The target is flagellin N-methylase, from bacteria.

Target sequence: MFLINRILISAEIITKRFSCDISECRGICCCDGEYGAPVEFGEIEVLQSILKDIVPYLSEKSNHKIKAEGVCKRSVWGGYETPLSDDGSCVYAVEKNGIVFCGIELAWKDGKITFRKPISCHLYPVRVRKFGIFECLVYEHWDICRSHNSENTPLVFEFVSDALQRKYGADFVDRLREIAYK

Starting binder sequence: SEEEIEEIIDKIFERLSELDITLKIPLPEDEDDYEEFVYNLVRGAVEELNKTGKKSEEAEEMFEEVLEDLEEVGDEELLNQVRELVEEYRKNQ

In silico complex, binder last:
């Protein structure tokens, strides 16, 4: 683990390489969880405010589920998470041509909203874990998400650099780059 | 107590941010093992400061504060372990 400010970072974040091969995994990260995606408290109001703009991107069943349960629900672990559809996938997941996408991110790509997706989903395969009062960044991915170790594949922190900058700021990413390429 | 050890950890983090060093520490097995956190933070600081030669009065002050706080807590085993680490730092001056 490396320490930057008060954040503990797994060495894998600056040493392992990762990229999504969507043609092979088909968006499994939105479909394969016992629980919904973590939602930070500040994201709840954002999700509520953009709901009308993401409705056209979601299935009728997903929109019904959101109307019945809200944009998120309380987690059994404390905090909040995205609701799940009956098949266990995230309520915001949408299938196009056999590939699963995030409906929120699709609306964002179309310029309909400025919120890309929950920060926990944006950080994947970097996971934020709590150890008592301390925050840790770890590299955790589904087994089906193939890790590419070629020199052309970005380092994990580079793959999620926009998400890291969104959560921790540009200086944090610059510090990671310095440690990784020393 | 765990609360007292937790306060020591908070002081260490504050001092480490002032020292402008990057630590390598092992991930604790148990998120509630704050004694292991203290040991690992001090060990990581000593190793990095000795390796880089970034010794300073601020680092010495941090180590003295940790030793004093551990003595007040009365955790004799951790105090002895941390004292050995601080001696390694001082020996390489």
């Amino acid at each position: 683990m490396f320490l930057i400010n008060r954040i503990l970072i797994s060495a894998e974040i600056i040493t392992k390489r990762f990229s999504c091969d969507i043609s092979e995994c088909r968006g499994i990260c939105c479909c394969d969880g016992e629980y919904g995606a973590p939602v930070e408290f500040g994201e709840i109001e954002v999700l509520q405010s953009i709901l009308k703009d993401i409705v056209p991107y979601l299935s009728e069943k997903s929109n019904h589920k959101i109307k019945a349960e809200g944009v998120c629900k309380r987690s059994v672990w404390g905090g909040y998470e995205t609701p799940l559809s009956d098949d266990g996938s995230c309520v915001y997941a949408v299938e196009k041509n056999g590939i699963v996408f995030c409906g929120i991110e699709l609306a964002w790509k179309d310029g309909k909203i400025t919120f890309r997706k929950p920060i926990s989903c944006h950080l994947y395969p970097v996971r934020v874990r709590k150890f008592g009062i301390f925050e840790c960044l770890v590299y955790e991915h589904w087994d089906i998400c193939r890790s590419h170790n070629s020199e052309n594949t970005p380092l994990v922190f580079e793959f999620v650099s926009d998400a890291l900058q969104r959560k921790y700021g540009a200086d944090f990413v610059d510090r990671l780059r310095e440690i990784a390429y020393k | 107590s765990e609360e007292e050890i937790e306060e020591i950890i908070d002081k260490i983090f504050e001092r480490l941010s002032e020292l402008d060093i990057t630590l390598k520490i092992p991930l604790p097995e148990d998120e509630d093992d704050y004694e292991e956190f203290v040991y690992n933070l001090v060990r990581g600081a000593v190793e990095e400061l000795n390796k880089t030669g970034k010794k300073s009065e601020e680092a010495e002050e941090m180590f003295e504060e940790v030793l004093e706080d551990l003595e007040e807590v009365g955790d004799e085993e951790l105090l002895n372990q941390v004292r050995e680490l601080v001696e390694e730092y001082r020996k390489n001056q």

Every structure and every effect on binding described here is a computational prediction, not a measurement.

Is P28N favourable or unfavourable for binding? The binder's Pro28 sits in a loop and only grazes the target's Phe131. The prediction is unfavourable. No reliable pose emerges with asparagine, so there are no new contacts to inspect. Proline restricts the backbone, and it may matter more for shaping the loop than for anything it touches.

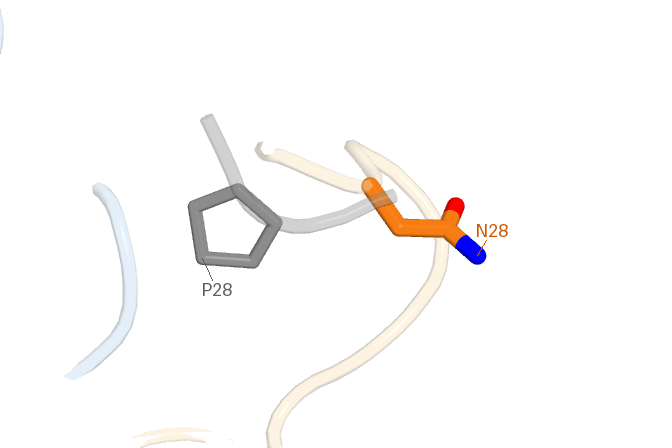
P28N, with the old side chain in gray and the new one in orange; target residues, blue in these close-ups, are too distant to appear here. Here and below, any dashes link polar atoms that lie close in one sampled model; the text follows the consensus of the predictions, so the two can differ.

Is it true that E6D weakens binding? Glu6, in the binder's first helix, rests against the target's Ile133. True: predicted binding is weaker, and the complex cannot be placed with confidence. Aspartate keeps the charge but is one carbon shorter and less comfortable in a helix, so lost reach or helix stability could be responsible.

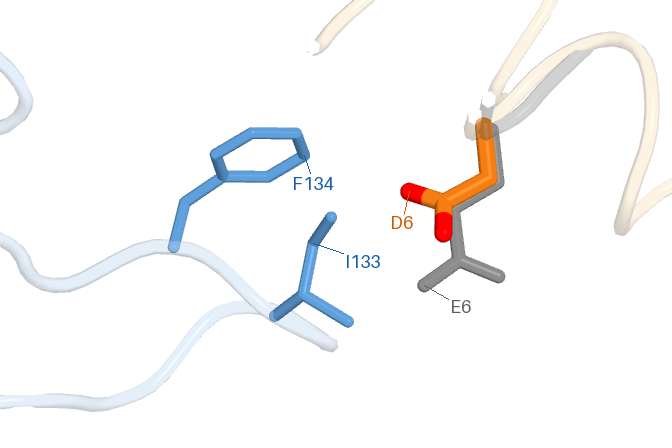
E6D laid onto the earlier design's pose, with target Ile133 and Phe134.

How does P28E change binding? This puts a negative charge in place of the binder proline that brushes the target's Phe131. It erodes predicted binding, leaving no dependable pose. A neutral and a charged replacement have now both fared worse, which suggests that losing the proline ring is the common problem.

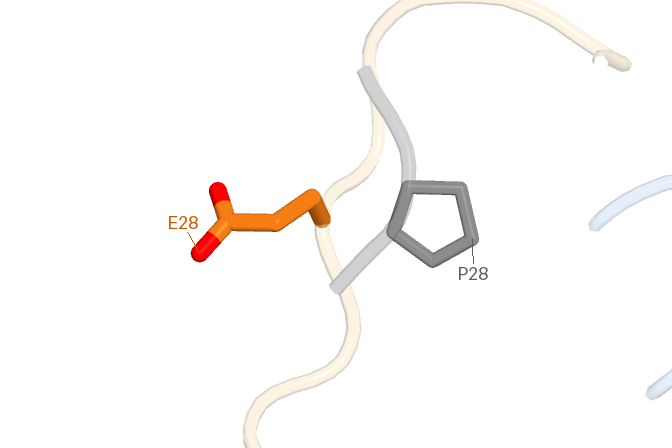
P28E laid onto the earlier design's pose, with no target residue near enough to draw.

With E6W and E31L together, does the binder hold the target more or less avidly? Its Glu6 leans on the target's Ile133, and its loop residue Glu31 on the target's Phe131. Less avidly, the prediction says, and the pose is uncertain. Hydrophobic side chains might seem natural partners for those target residues, but greasiness alone is evidently not enough. Neither substitution can be blamed individually.

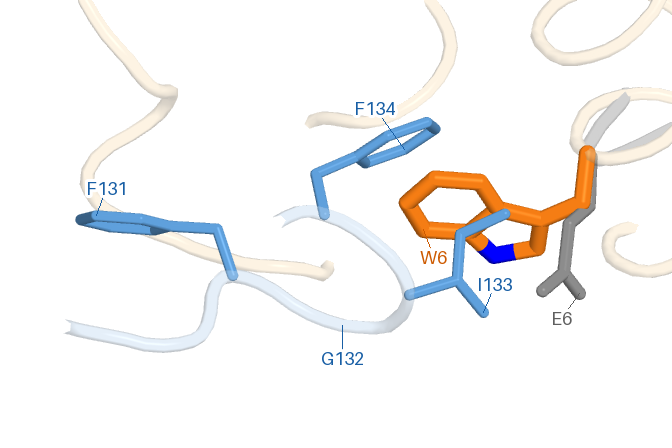
E6W laid onto the earlier design's pose, with target Phe131, Gly132, Ile133 and Phe134.

Does I25E help or hurt? The binder's loop residue Ile25 packs against the target's Leu8 and makes a backbone hydrogen bond with its Met1. Neither; it looks neutral in the prediction, so the starting design remains the current lead.

The new glutamate lies near the target's like-charged Glu12, and the pose shifts. Binder Phe13 trades target Arg6 and Phe134 for Phe2 and Leu8, while binder Thr22 moves from target Phe2 to Met1. This repacking may offset the cost of the charge.

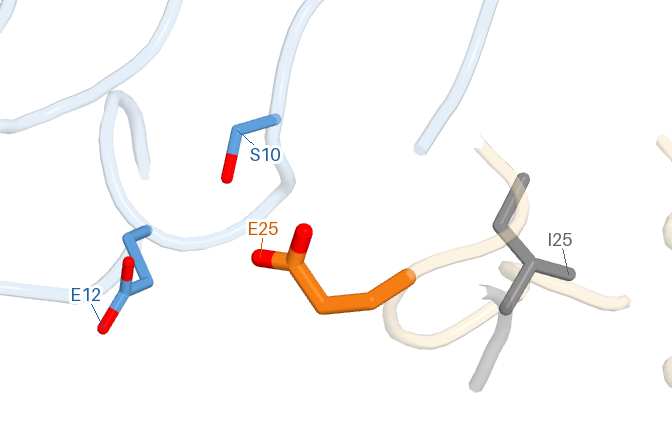
I25E with the old binder laid onto the new pose, showing target Ser10 and Glu12.

Would it be true to say that L27V with Y34A makes a weaker binder? The binder's loop residue Leu27 contacts the target's Met1 and Phe131, while Tyr34, in its second helix, skims the target's Gly132 and Ile133. Yes, the pair is predicted to bind more weakly, with no trustworthy pose. Both substitutions shrink a side chain and may leave gaps against a hydrophobic surface, though their effects cannot be separated.

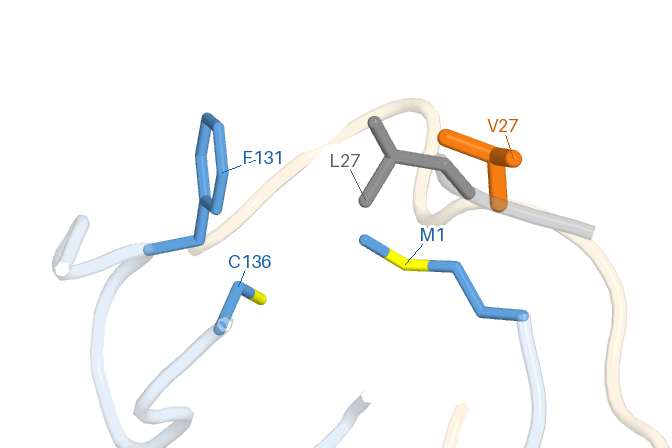
L27V, from the candidate that also carries Y34A, with target Met1, Phe131 and Cys136.

What happens to binding when L27V is paired with I21M? The binder's Ile21, also in the loop, makes only glancing contact with the target's Arg175, and Leu27 lies against target Met1 and Phe131. Predicted binding declines, and the pose is unresolved. The shorter valine is a suspect because it appears in both pairs, but it is never tested alone.

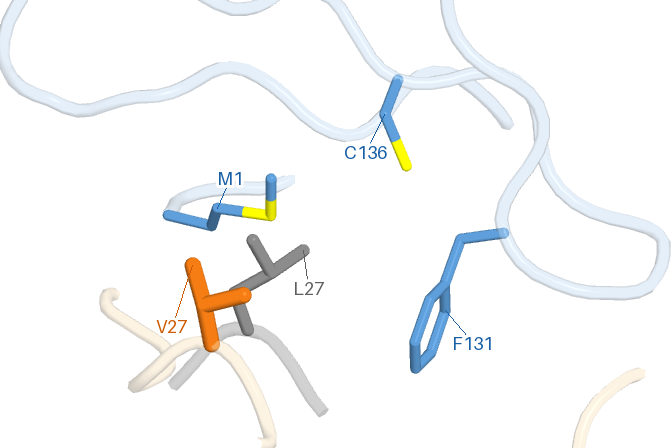
L27V, from the candidate that also carries I21M, with target Met1, Phe131 and Cys136.

After E31Y, is the target bound more or less avidly? The binder's Glu31 lies against the target's Phe131. More avidly, according to the prediction, and this candidate becomes the current lead.

Tyr31 itself makes no lasting contact with the target. Instead the pose shifts: binder Phe13 leaves target Arg6 and Phe134 for Met1, Phe2 and Leu8, and binder Thr22 lets go of target Phe2. The benefit seems indirect, perhaps a better seating of the whole binder. Phe13 moved similarly with I25E for no net gain, so that move alone does not guarantee an improvement.

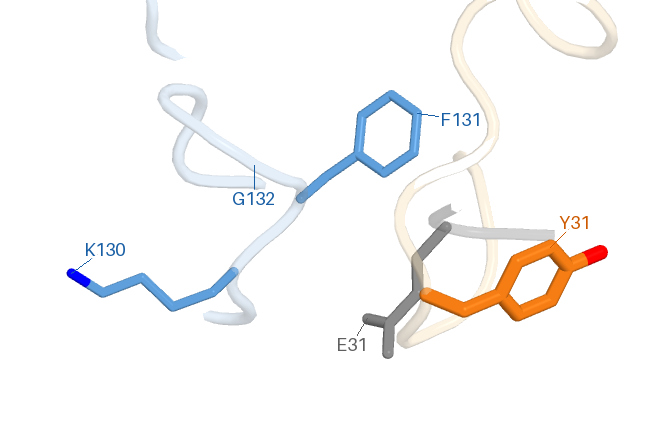
E31Y with target Lys130, Phe131 and Gly132.

Is L23I a favourable substitution or an unfavourable one? In the current lead, the binder's loop residue Leu23 forms a backbone hydrogen bond with the target's Met1. It is predicted to be strongly unfavourable, and no convincing pose is found. Isoleucine is the same size as leucine but branches right beside the backbone, which may disturb how the loop lies against the target.

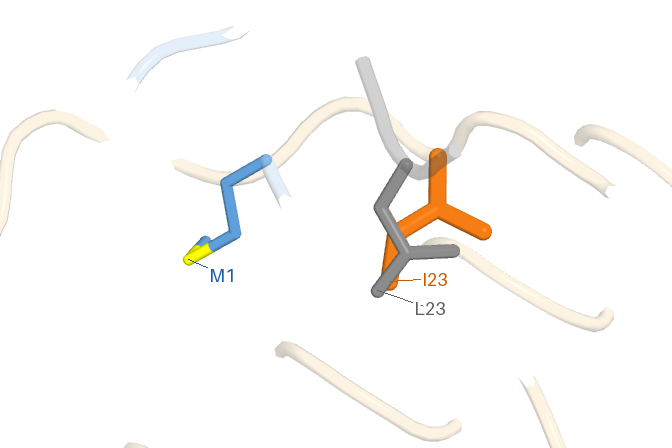
L23I laid onto the earlier design's pose, with target Met1.

Is it true or false that Y34K weakens the binder's hold? Its Tyr34 now packs against the target's Phe131, Gly132 and Phe134 and hydrogen-bonds to the backbone of Ile133. True, and the predicted loss is large, with no reliable pose. Tyrosine offers a flat ring to the aromatic neighbours and a hydroxyl for hydrogen bonding. A flexible, charged lysine probably cannot do both jobs.

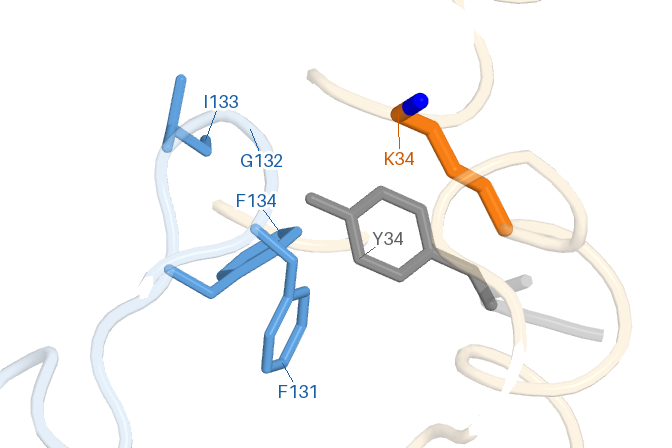
Y34K with target Phe131, Gly132, Ile133 and Phe134.

How do E14Q and Y31R together affect binding? Neither Glu14, in the binder's first helix, nor its Tyr31 has a steady contact with the target. They boost predicted binding, and both are carried into the current lead.

The new residues also stay off the target, but binder Leu27 picks up contacts with the target's Ile9 and Cys136. Both substitutions make this acidic binder less negative, which might help the loop settle. The contacts do not reveal the mechanism or which substitution matters.

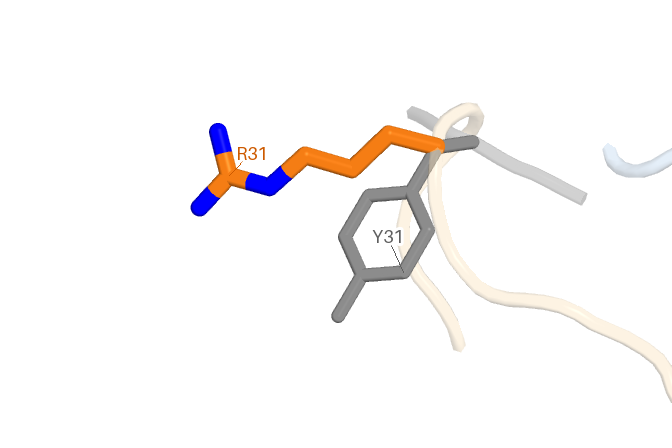
Y31R, with no target residue near enough to draw.

On this updated lead, does L23I bind more or less avidly? The binder's Leu23 still pairs its backbone with the target's Met1. Far less avidly, in the prediction. Ile23 keeps that hydrogen bond, yet binder Phe13 loses its packing with target Met1, Phe2 and Leu8. Branching near the backbone may therefore upset the fit well beyond the substituted residue.

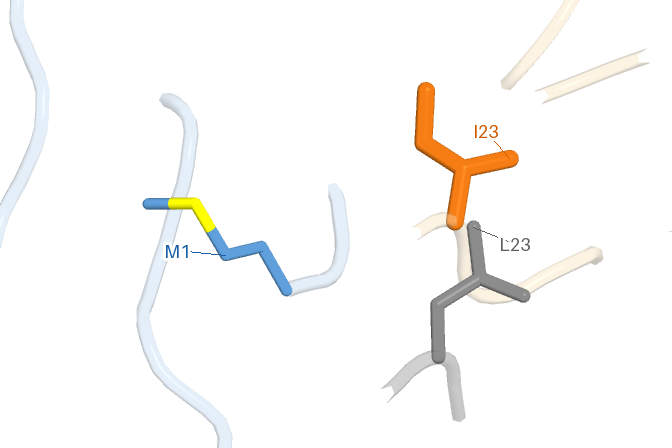
L23I with target Met1.

Does I21T work for or against binding? In the current lead, the binder's Ile21 has no persistent target contact. It is predicted to work heavily against binding, and the pose becomes uncertain. Interface contacts do not explain this. Isoleucine may support the loop from within the binder, a role that the smaller, more polar threonine would fill poorly.

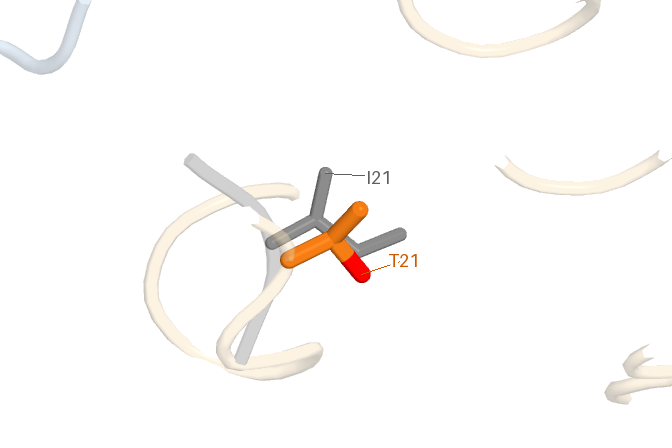
I21T laid onto the earlier design's pose, with no target residue near enough to draw.

Is it true that L27M makes the binder weaker? Its Leu27 is by now nestled among the target's Met1, Leu8, Ile9, Ser10, Cys136 and Val138. False: predicted binding is stronger, and the substitution joins the current lead.

Met27 touches the same target residues, while binder Pro28 gives up a contact with target Cys136. The gain probably comes from quality of fit, since methionine is longer, unbranched and flexible enough to follow the contours of a mostly hydrophobic pocket.

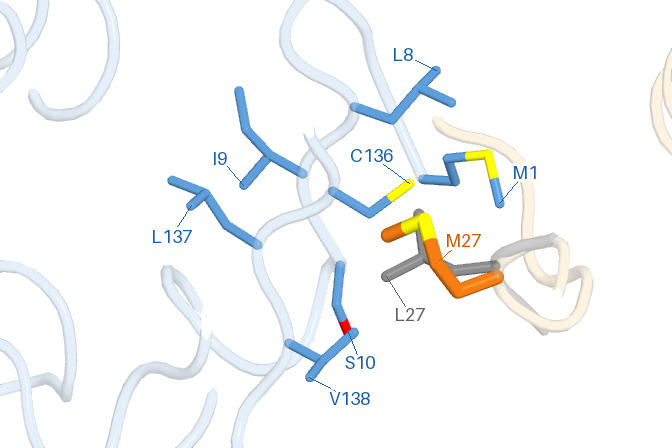
L27M with target Met1, Leu8, Ile9, Ser10, Cys136, Leu137 and Val138.

With Met27 in place, what does L23I do to binding? The binder's Leu23 again starts with a backbone hydrogen bond to the target's Met1. It sharply erodes predicted binding.

The pose shifts, and Ile23 bonds to and packs against target Leu3, as Leu23 did in the starting design. Binder Phe13 loses target Met1 and Phe2 and picks up Arg6, which binder Asp10 no longer packs against. Binder Ile9 reaches target Ile133, and binder Asp20 gains a salt bridge with target Arg175, but these apparently cannot compensate. Isoleucine seems a poor match for the lead's loop arrangement in every background tried.

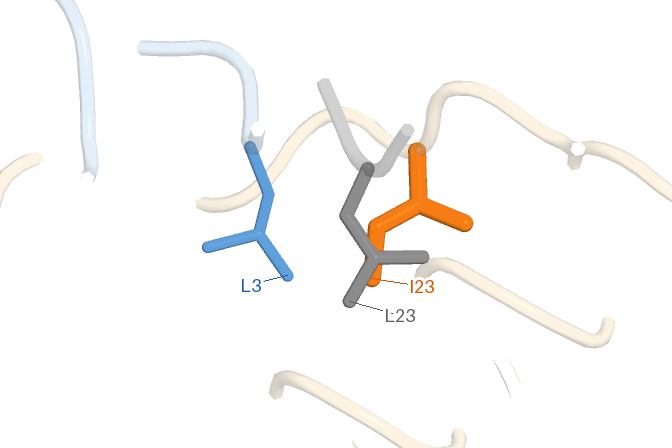
L23I with the old binder laid onto the new pose, showing target Leu3.

After K24E, does the binder grip more or less avidly? Its loop residue Lys24 only brushes the target's Met1. Apparently neither; predicted binding is about the same, and the current lead stays. Glu24 makes the same light contact, which suggests that the sign of the charge matters little here.

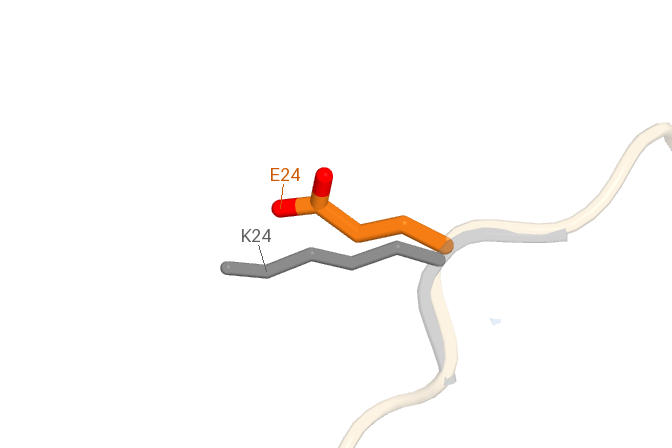
K24E, with no target residue near enough to draw.

The best design overall carries E14Q, L27M and E31R, the last reached by way of tyrosine. Its modelled interface is confident, and it is predicted to bind far better than the starting design.

Final binder sequence: SEEEIEEIIDKIFQRLSELDITLKIPMPEDRDDYEEFVYNLVRGAVEELNKTGKKSEEAEEMFEEVLEDLEEVGDEELLNQVRELVEEYRKNQ

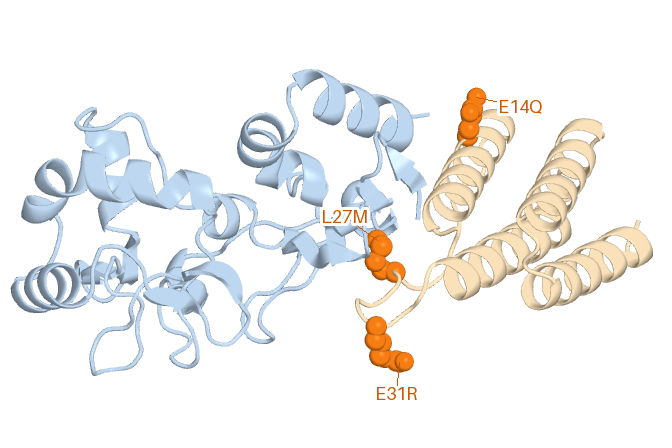
The final complex, with the target in pale blue, the binder in pale orange and the side chains that differ from the start as orange spheres.

For this target, the predictions favour hydrophobic packing around its N-terminus and its stretch from Phe131 to Val138. On the binder, Phe13 covers target Met1, Phe2, Leu3 and Leu8, and Phe37 meets target Met1, Leu8 and Phe131. Binder position 27 suits a long, flexible hydrophobe, with methionine ahead of leucine. Position 34 appears to need tyrosine's ring and its hydrogen bond to the target backbone. Along the binder's first helix, Glu6 and Ile9 rest on target Ile133 and Phe134 respectively, and Asp10 forms a salt bridge with target Arg6.

In the binder's loop, the predictions favour keeping Ile21, Pro28 and Leu23, whose backbone pairs with target Met1. They argue against isoleucine at 23, threonine at 21, lysine at 34 and aspartate at 6, and more tentatively against valine at 27. Positions 24 and 25 each tolerate glutamate in the background tested. Gln14 and Arg31 are favoured as a pair without steadily touching the target, so residues outside the contact surface deserve attention too.